Redesigning a nanobody against a Tenacibaculum DUF4174 protein

The target was a DUF4174 domain-containing protein from an unclassified Tenacibaculum: MKNTVLIILFLAGIHQMFSQELDLPEYEWKNRVVLIITNGNSSLRKQQLYELHSSLREFEERKLAFFEIQPQRYRRISLKLKTENQDNWIYSEQPYEKYKSKKSKFKVLLIGLDGGIKNKRTKKIFTQKELFSIIDGMPMRRRELKRNH

The starting binder was a nanobody, numbered here sequentially along its chain: QVQLVESGGGLVQAGGSLRLSCAASGRTSSIERMGWFRQAQGKEREFVATILLSDGRTYYTNSVKGRFTISRDDATNTVYLQMNSLKPEDTAIYYCAARTRPRIDSNGLDSATIYWGQGTQVTVSS

The predicted pose of the binder on its target:
Amino acid sequence: MKNTVLIILFLAGIHQMFSQELDLPEYEWKNRVVLIITNGNSSLRKQQLYELHSSLREFEERKLAFFEIQPQRYRRISLKLKTENQDNWIYSEQPYEKYKSKKSKFKVLLIGLDGGIKNKRTKKIFTQKELFSIIDGMPMRRRELKRNH
Amino acid sequence: QVQLVESGGGLVQAGGSLRLSCAASGRTSSIERMGWFRQAQGKEREFVATILLSDGRTYYTNSVKGRFTISRDDATNTVYLQMNSLKPEDTAIYYCAARTRPRIDSNGLDSATIYWGQGTQVTVSS
Repeated sequence: MKNTVLIILFLAGIHQMFSQELDLPEYEWKNRVVLIITNGNSSLRKQQLYELHSSLREFEERKLAFFEIQPQRYRRISLKLKTENQDNWIYSEQPYEKYKSKKSKFKVLLIGLDGGIKNKRTKKIFTQKELFSIIDGMPMRRRELKRNH
Repeated sequence: QVQLVESGGGLVQAGGSLRLSCAASGRTSSIERMGWFRQAQGKEREFVATILLSDGRTYYTNSVKGRFTISRDDATNTVYLQMNSLKPEDTAIYYCAARTRPRIDSNGLDSATIYWGQGTQVTVSS
């Protein structure tokens, strides 16, 4: 009995580790997703993370979810805490290998509600203003705005 | 060119069940995933469930987990939505959707197409 419970909990723990892989289809039609893919602590990484320090209401209104992906780990960024002080990493190489840039240590992807990649940056960040402008031009976002006005 | 035809909607009492069907025809070999959306009067169209045709993984919006099951018939390009324990809040027009396999352009951006059915009404009376 006790050994069976420990084995089940251990297997459930292993399953939970693998089920913690970044599974973007789970977010389709729930969130617009920004993937911040970094290798090292570049100036671009620091600047991009800094853009997340404010505008929580505007990010939530647009259903934005932010993830940072590094070679051996990734995280969902909490918009309520300072991004650089969060310790919620999930250790896995899979997301970086899937989304990495072959030539750059910095890449940001904007993914729409339909799961499609709508915009990409490797040599500069997305500012808050740019993110909002791009999203507000999307068909699904225009529909959301018309309902509220 | 993909055409989607929904069926199986109707009126049902709260706690009851319905099974929706969506048959895909035309150039169906390019379809990567199929799913169900719903739109209640005065609300935005919302995601209900999707199934990935490559490996059968399924995804649900939180409000339907444990009550709705999406499935497919591999031979006929048909997906089903089994809706159990229906609530008045489930009243909506239900739309089938199919998304093609993305074609990544030279800029690394997706160019996938989403096809929609015409919808089938589900009404759950209390």

All structures and changes in binding were predicted by computation, and none was confirmed by measurement.

Checked in silico, R99T looked like a downgrade from the starting nanobody, which served as the reference. Arg99 in the binder's CDR3 had formed a salt bridge with the target's Glu28 and a hydrogen bond to the backbone of its Asp114. Threonine is short and neutral, so it probably could replace neither, and the mutant could not be placed reliably on the target.

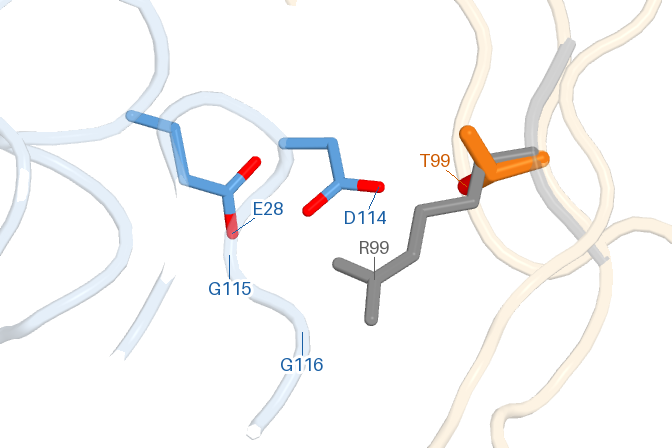
R99T overlaid on the reference pose, with the old side chain in gray, the new one in orange, and target residues Glu28, Asp114, Gly115 and Gly116 in blue. Throughout, dashed lines are the polar contacts of just the one model drawn; the text counts only contacts that most of the models share.

In terms of predicted binding, G108L was a step backward. Gly108 in CDR3 had only grazed the target's Ile117 and Lys120, and the mutant gave no trustworthy complex. The loop may have needed glycine's flexibility, or lacked room for leucine.

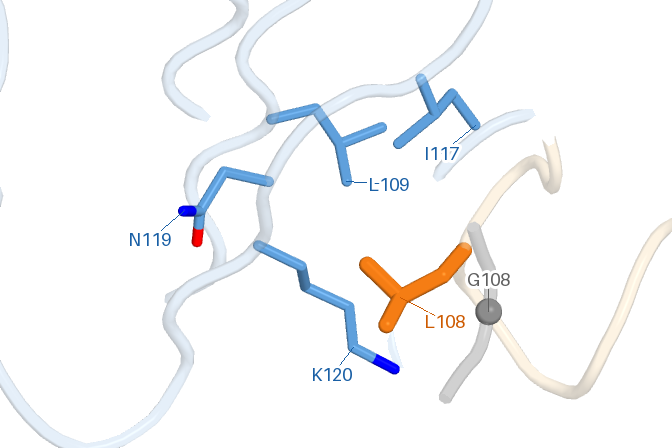
G108L overlaid on the reference pose, near the target's Ile117, Asn119 and Lys120.

Upon Y59E, the complex was predicted to form less readily. Tyr59 in CDR2 had hydrogen-bonded to the target's Asp23 and rested against that residue, Pro25 and Glu26. The mutant's position was uncertain, but a negative charge would plausibly be repelled by this acidic patch.

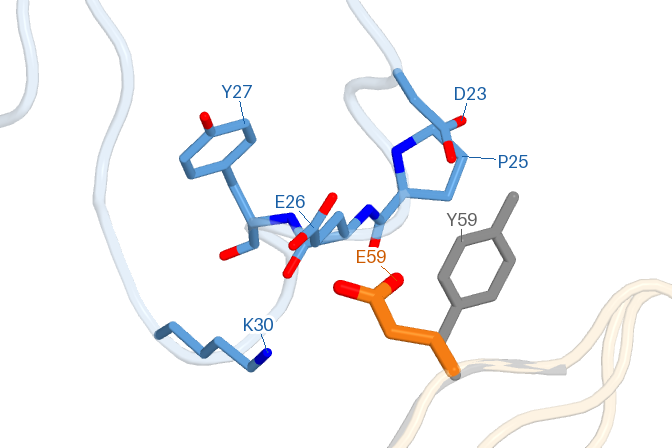
Y59E overlaid on the reference pose, near the target's Asp23, Pro25 and Glu26.

When I114H was introduced, predicted binding improved, and this mutant became the reference. The binder's His114 in CDR3 lay against the target's Trp29 and Asp114, just as isoleucine had. A flat, polar ring might suit a site between a tryptophan and an aspartate, though the unchanged contacts did not explain the gain.

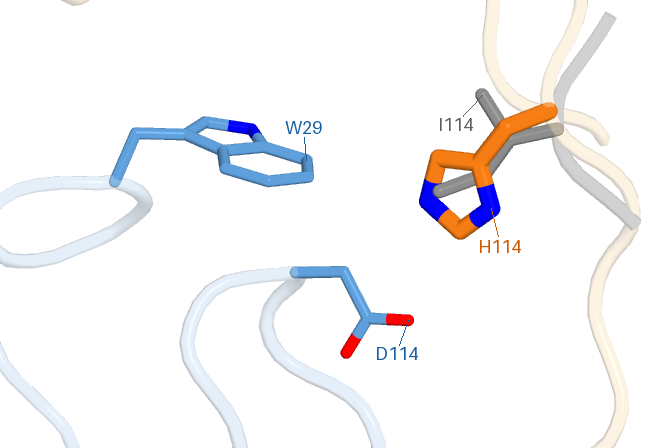
I114H beside the target's Trp29 and Asp114.

With L109F, recognition of the target was expected to deteriorate sharply. Leu109 in CDR3 had sat along the target's Ile117, Lys118 and Asn119, where a loop runs into a strand. No dependable arrangement emerged with phenylalanine, whose larger, rigid ring may have fitted poorly there.

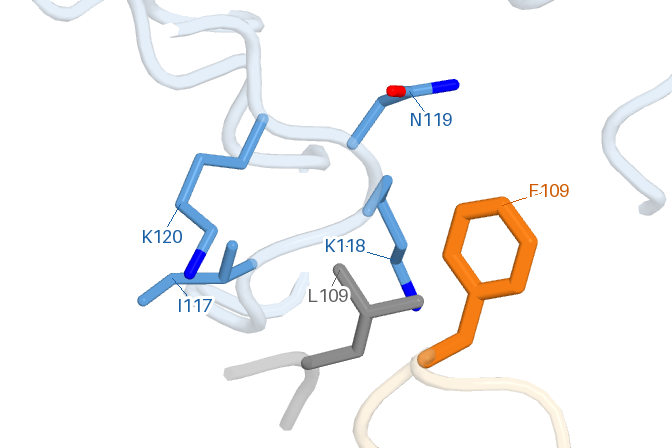
L109F beside the target's Ile117, Lys118, Asn119 and Lys120.

A computational check of H114F pointed to a downgrade. The binder's histidine had contacted the target's Trp29 and Asp114, while the mutant's binding mode remained unresolved. With both isoleucine and phenylalanine faring worse than histidine, the position seemed to reward polarity more than hydrophobic bulk or a ring alone.

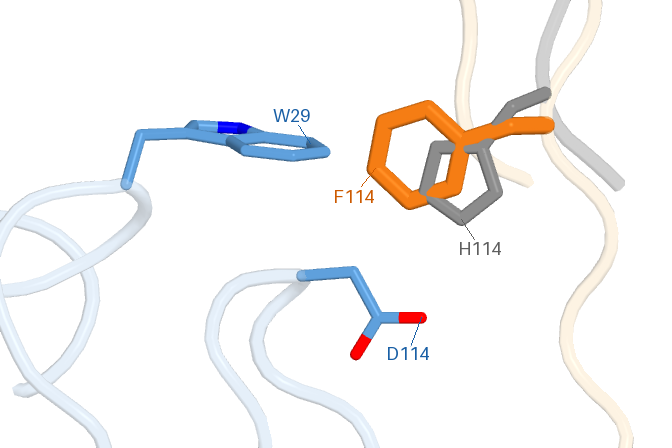
H114F beside the target's Trp29 and Asp114.

For modelled binding, R99D was a large step backward. The binder's Arg99 had paired with the target's Glu28 and reached the backbone of its Asp114. Aspartate reversed the charge, presumably turning attraction into repulsion, and no convincing complex was found.

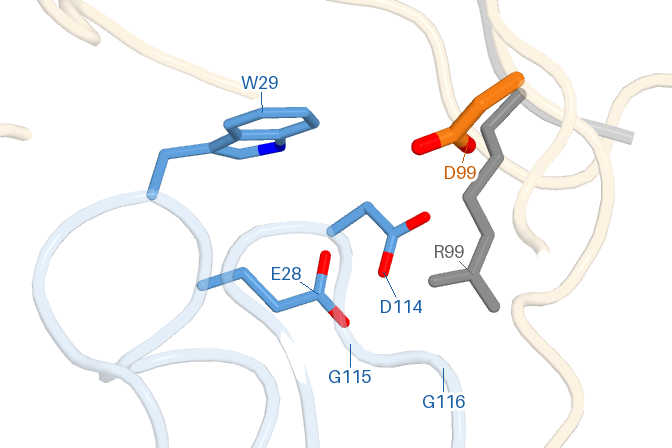
R99D overlaid on the reference pose, near the target's Glu28, Trp29 and Asp114.

After Y59L, the complex was computed to form less readily. The binder's tyrosine had spanned the target's Asp23, Pro25 and Glu26, and the leucine mutant could not be positioned with certainty. Leucine adds no charge, so its shorter, branched shape may have been the problem.

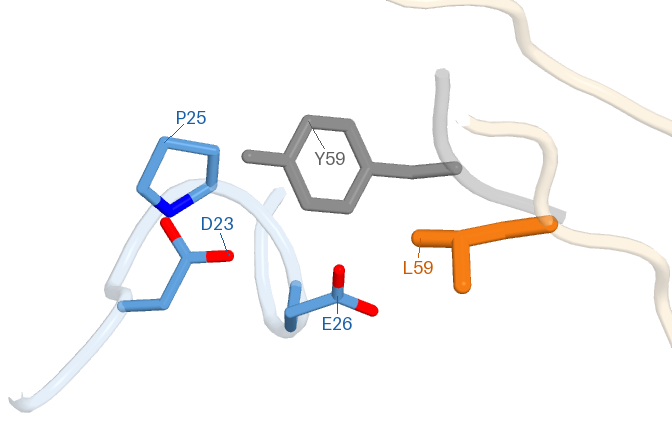
Y59L beside the target's Asp23, Pro25 and Glu26.

Introducing R33H weakened predicted binding greatly. Arg33 in CDR1 had formed a salt bridge with the target's Glu28, sharing that partner with the binder's Arg99. Histidine is shorter and mostly uncharged at neutral pH, which could explain why the mutant found no clear seat on the target.

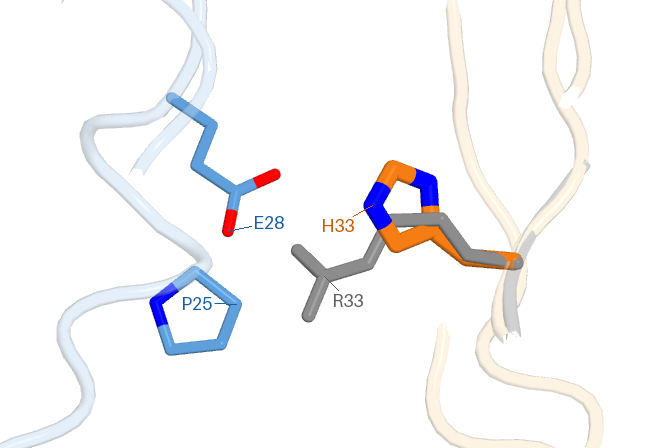
R33H overlaid on the reference pose, near the target's Pro25 and Glu28.

With Y59M, recognition of the target was expected to continue about unaltered, and the reference kept its tyrosine. Of the old partners, Met59 retained only the target's Glu26, and the nanobody shifted. Its Arg33 gained packing against the target's Glu28 and Trp29, and its Phe37 reached the target's Met140. In exchange, the binder's Arg99 lost its hydrogen bond to the target backbone, and its Glu44 and Asp110 lost packing against the target's Arg147 and Ile117, respectively. Flexible methionine may have allowed a rearrangement in which gains offset losses.

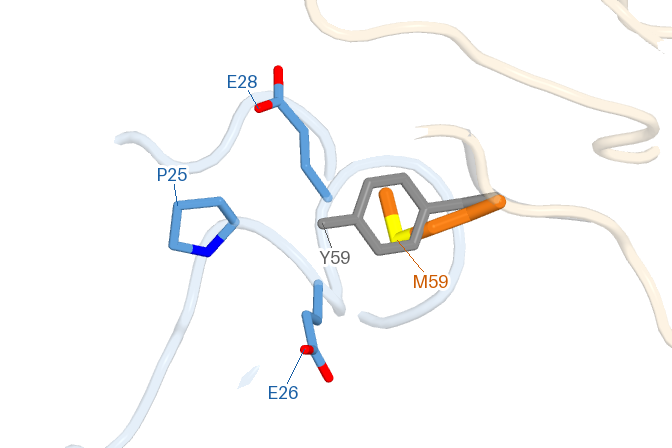
Y59M with the old binder overlaid on the new pose, near the target's Pro25, Glu26 and Glu28.

In silico, R99N looked like a severe downgrade. Asparagine can donate hydrogen bonds, but it lacks the length and charge with which the binder's Arg99 had engaged the target's Glu28 and Asp114. Like threonine and aspartate, it yielded no reliable complex, suggesting a need for reach, positive charge or both.

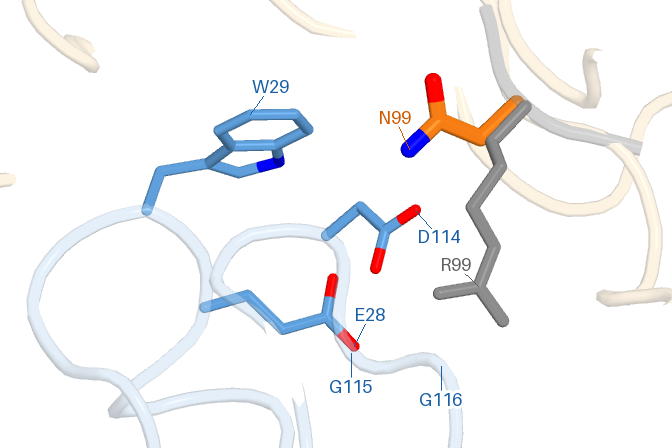
R99N overlaid on the reference pose, near the target's Glu28, Trp29 and Asp114.

In terms of predicted binding, D110E was a large improvement, and it joined I114H in a new reference. Asp110 in CDR3 had lain against the target's Gly116 and Ile117, pairing backbone to backbone with the latter. Glu110 kept those contacts, added a hydrogen bond to the Ile117 backbone, and gained a backbone hydrogen bond with the target's Lys118. The charge was unchanged, so the extra methylene probably supplied useful reach.

The nanobody also moved. Its Leu109 left the target's Ile117, while its Arg33 gained a hydrogen bond to the backbone of the target's Pro25 and settled against Glu28 and Trp29. Some of the benefit may therefore have arisen away from the substitution.

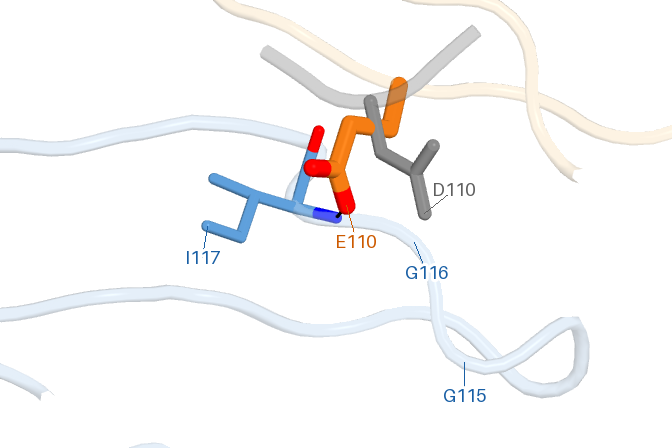
D110E beside the target's Gly115, Gly116 and Ile117.

Upon R33E, the complex was predicted to form far less readily. The binder's Arg33 had by now engaged the target's Pro25 and Trp29 as well as Glu28. Glutamate would set one acid against another where the salt bridge had been, a likely reason that no credible complex emerged.

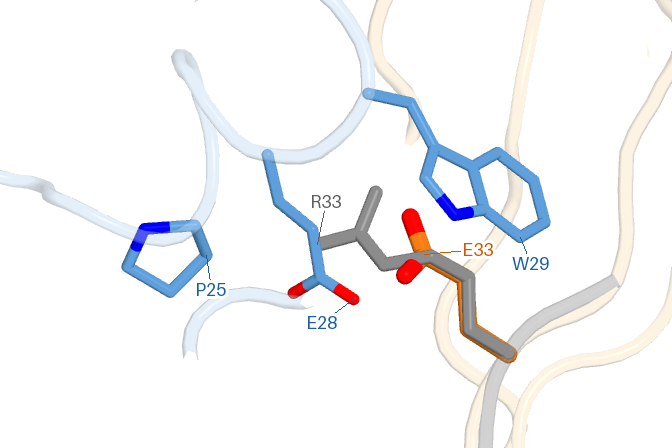
R33E overlaid on the reference pose, near the target's Pro25, Glu28 and Trp29.

When L109Q/H114I was introduced, computed binding weakened markedly. In the reference, the binder's Leu109 leaned on the target's Lys118, while its His114 hydrogen-bonded to the target's Trp29 and nestled among Trp29, Asp114 and Met140. Isoleucine cannot make that side-chain bond, and glutamine is more polar than leucine. The mutant's placement was uncertain, and the loss could not be divided between the substitutions.

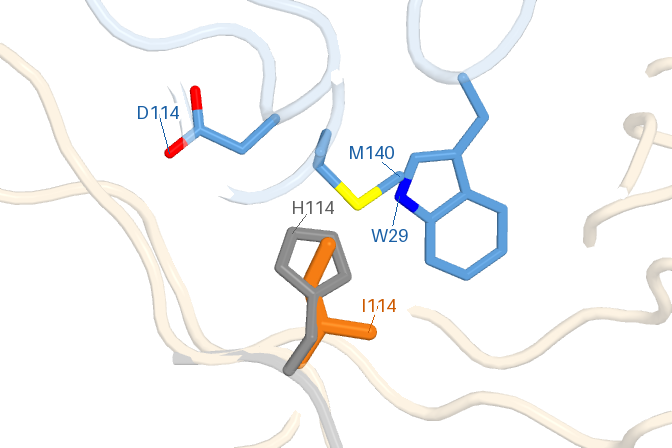
H114I overlaid on the reference pose, near the target's Trp29, Asp114 and Met140.

With L109V, recognition of the target was expected to deteriorate. Valine still touched the target's Lys118, but the nanobody shifted. Its Phe47 gained contact with the target's Pro25 and Glu26, and its Thr50 with Pro25, while its Arg33 lost the hydrogen bond and packing acquired with D110E. That was apparently a poor trade, and leucine had now outperformed both a larger and a smaller hydrophobic residue.

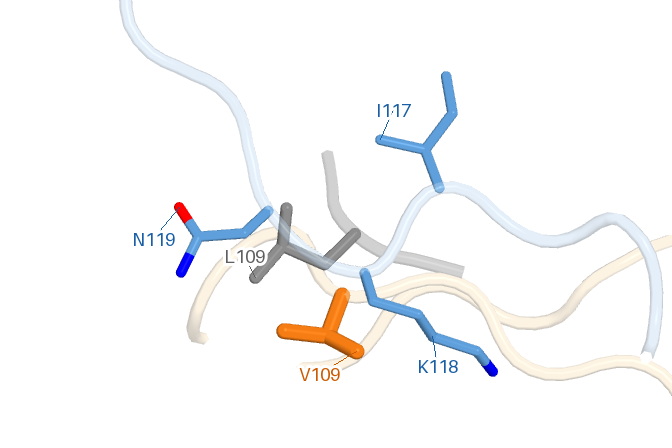
L109V beside the target's Ile117, Lys118 and Asn119.

Checked computationally, S111G looked like a major downgrade. Ser111 in CDR3 had made only glancing contact with the target's Asp114 and Lys118, too little to explain the result, and the mutant had no well-defined binding mode. Glycine may have loosened the loop right beside the binder's Glu110.

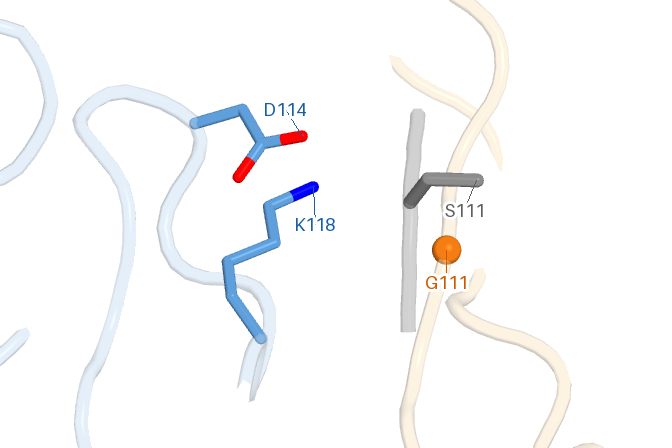
S111G beside the target's Asp114 and Lys118.

For predicted binding, Y59R/A112V was a long step backward. The binder's Arg59 formed a salt bridge with the target's Asp23 and still touched Glu26, but it left Pro25 and came near the positive Lys30. Val112 in CDR3 stayed against the target's Asp114 without the backbone hydrogen bond that alanine had made. Elsewhere, the binder's Glu110 lost its bond with the target's Lys118, and its Trp116 lost contact with the target's Met140, although its Lys65 was no longer close to the target's Lys30. The new salt bridge apparently could not offset the losses, and neither substitution could be blamed alone.

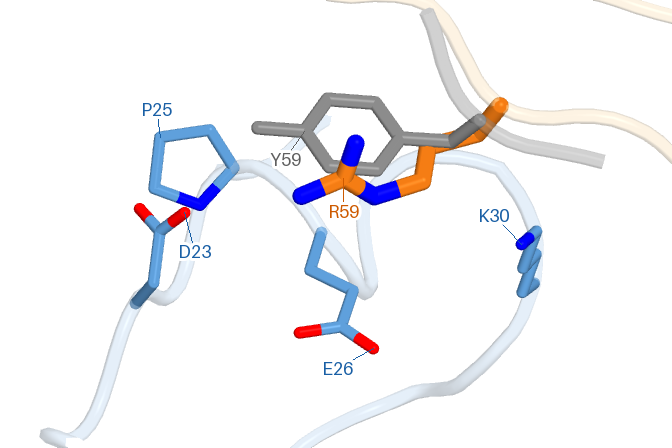
Y59R beside the target's Asp23, Pro25, Glu26 and Lys30.

Upon T50S/Y59F, the complex was predicted to form more readily, and both CDR2 substitutions were carried forward. The binder's Ser50 touched the target's Trp29, as threonine had. Its Phe59 kept a ring against the target's Pro25 and Glu26 but gave up contact with Asp23, so tyrosine's hydrogen bond was dispensable in this setting. The contacts did not explain the gain, and neither substitution was tested alone.

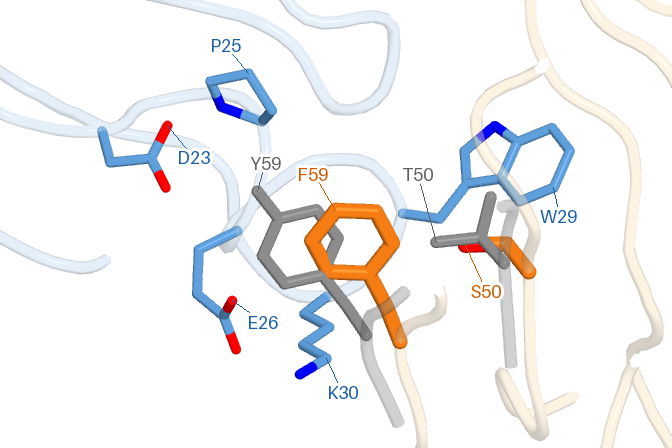
T50S/Y59F beside the target's Asp23, Pro25, Glu26, Trp29 and Lys30.

The best design overall carried T50S/Y59F/D110E/I114H, had a confidently modelled interface, and was predicted to bind far better than the starting nanobody: QVQLVESGGGLVQAGGSLRLSCAASGRTSSIERMGWFRQAQGKEREFVASILLSDGRTFYTNSVKGRFTISRDDATNTVYLQMNSLKPEDTAIYYCAARTRPRIDSNGLESATHYWGQGTQVTVSS

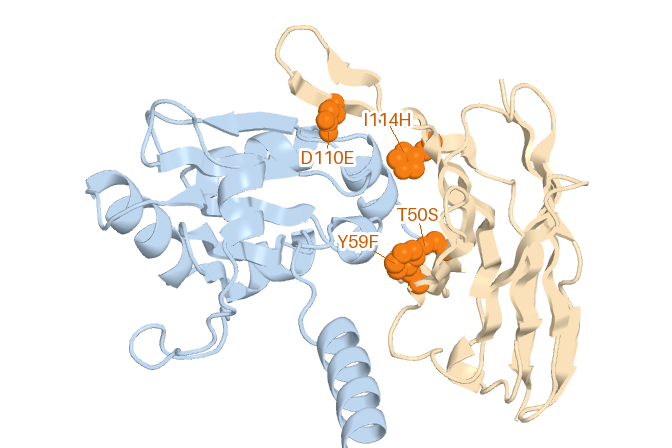
The whole final complex, with the target in pale blue, the binder in pale orange, and the side chains that differ from the start as orange spheres.

Taken together, the predictions favored a binder that gripped both the target's Asp23 to Lys30 stretch and its Asp114 to Lys118 stretch. The target's Glu28 called for long, positive side chains at binder positions 33 and 99, where every tested replacement for arginine did worse. Its Trp29 was surrounded by binder residues including Phe37, Phe47, Ser50 and His114, and at position 114 a polar ring able to hydrogen-bond beat the hydrophobic alternatives. At binder position 59, the best design laid an uncharged aromatic ring over the target's Pro25 and Glu26, with methionine a tolerated substitute for tyrosine.

Along the second stretch, the predictions favored glutamate at binder position 110, reaching the target's backbone, within a CDR3 that kept Gly108, Leu109, Ser111 and Ala112. They argued against leucine at 108, resizing the side chain at 109, glycine at 111, and glutamate or leucine at 59. Arginine at 59, glutamine at 109 and valine at 112 were also suspect, though each appeared only alongside another substitution.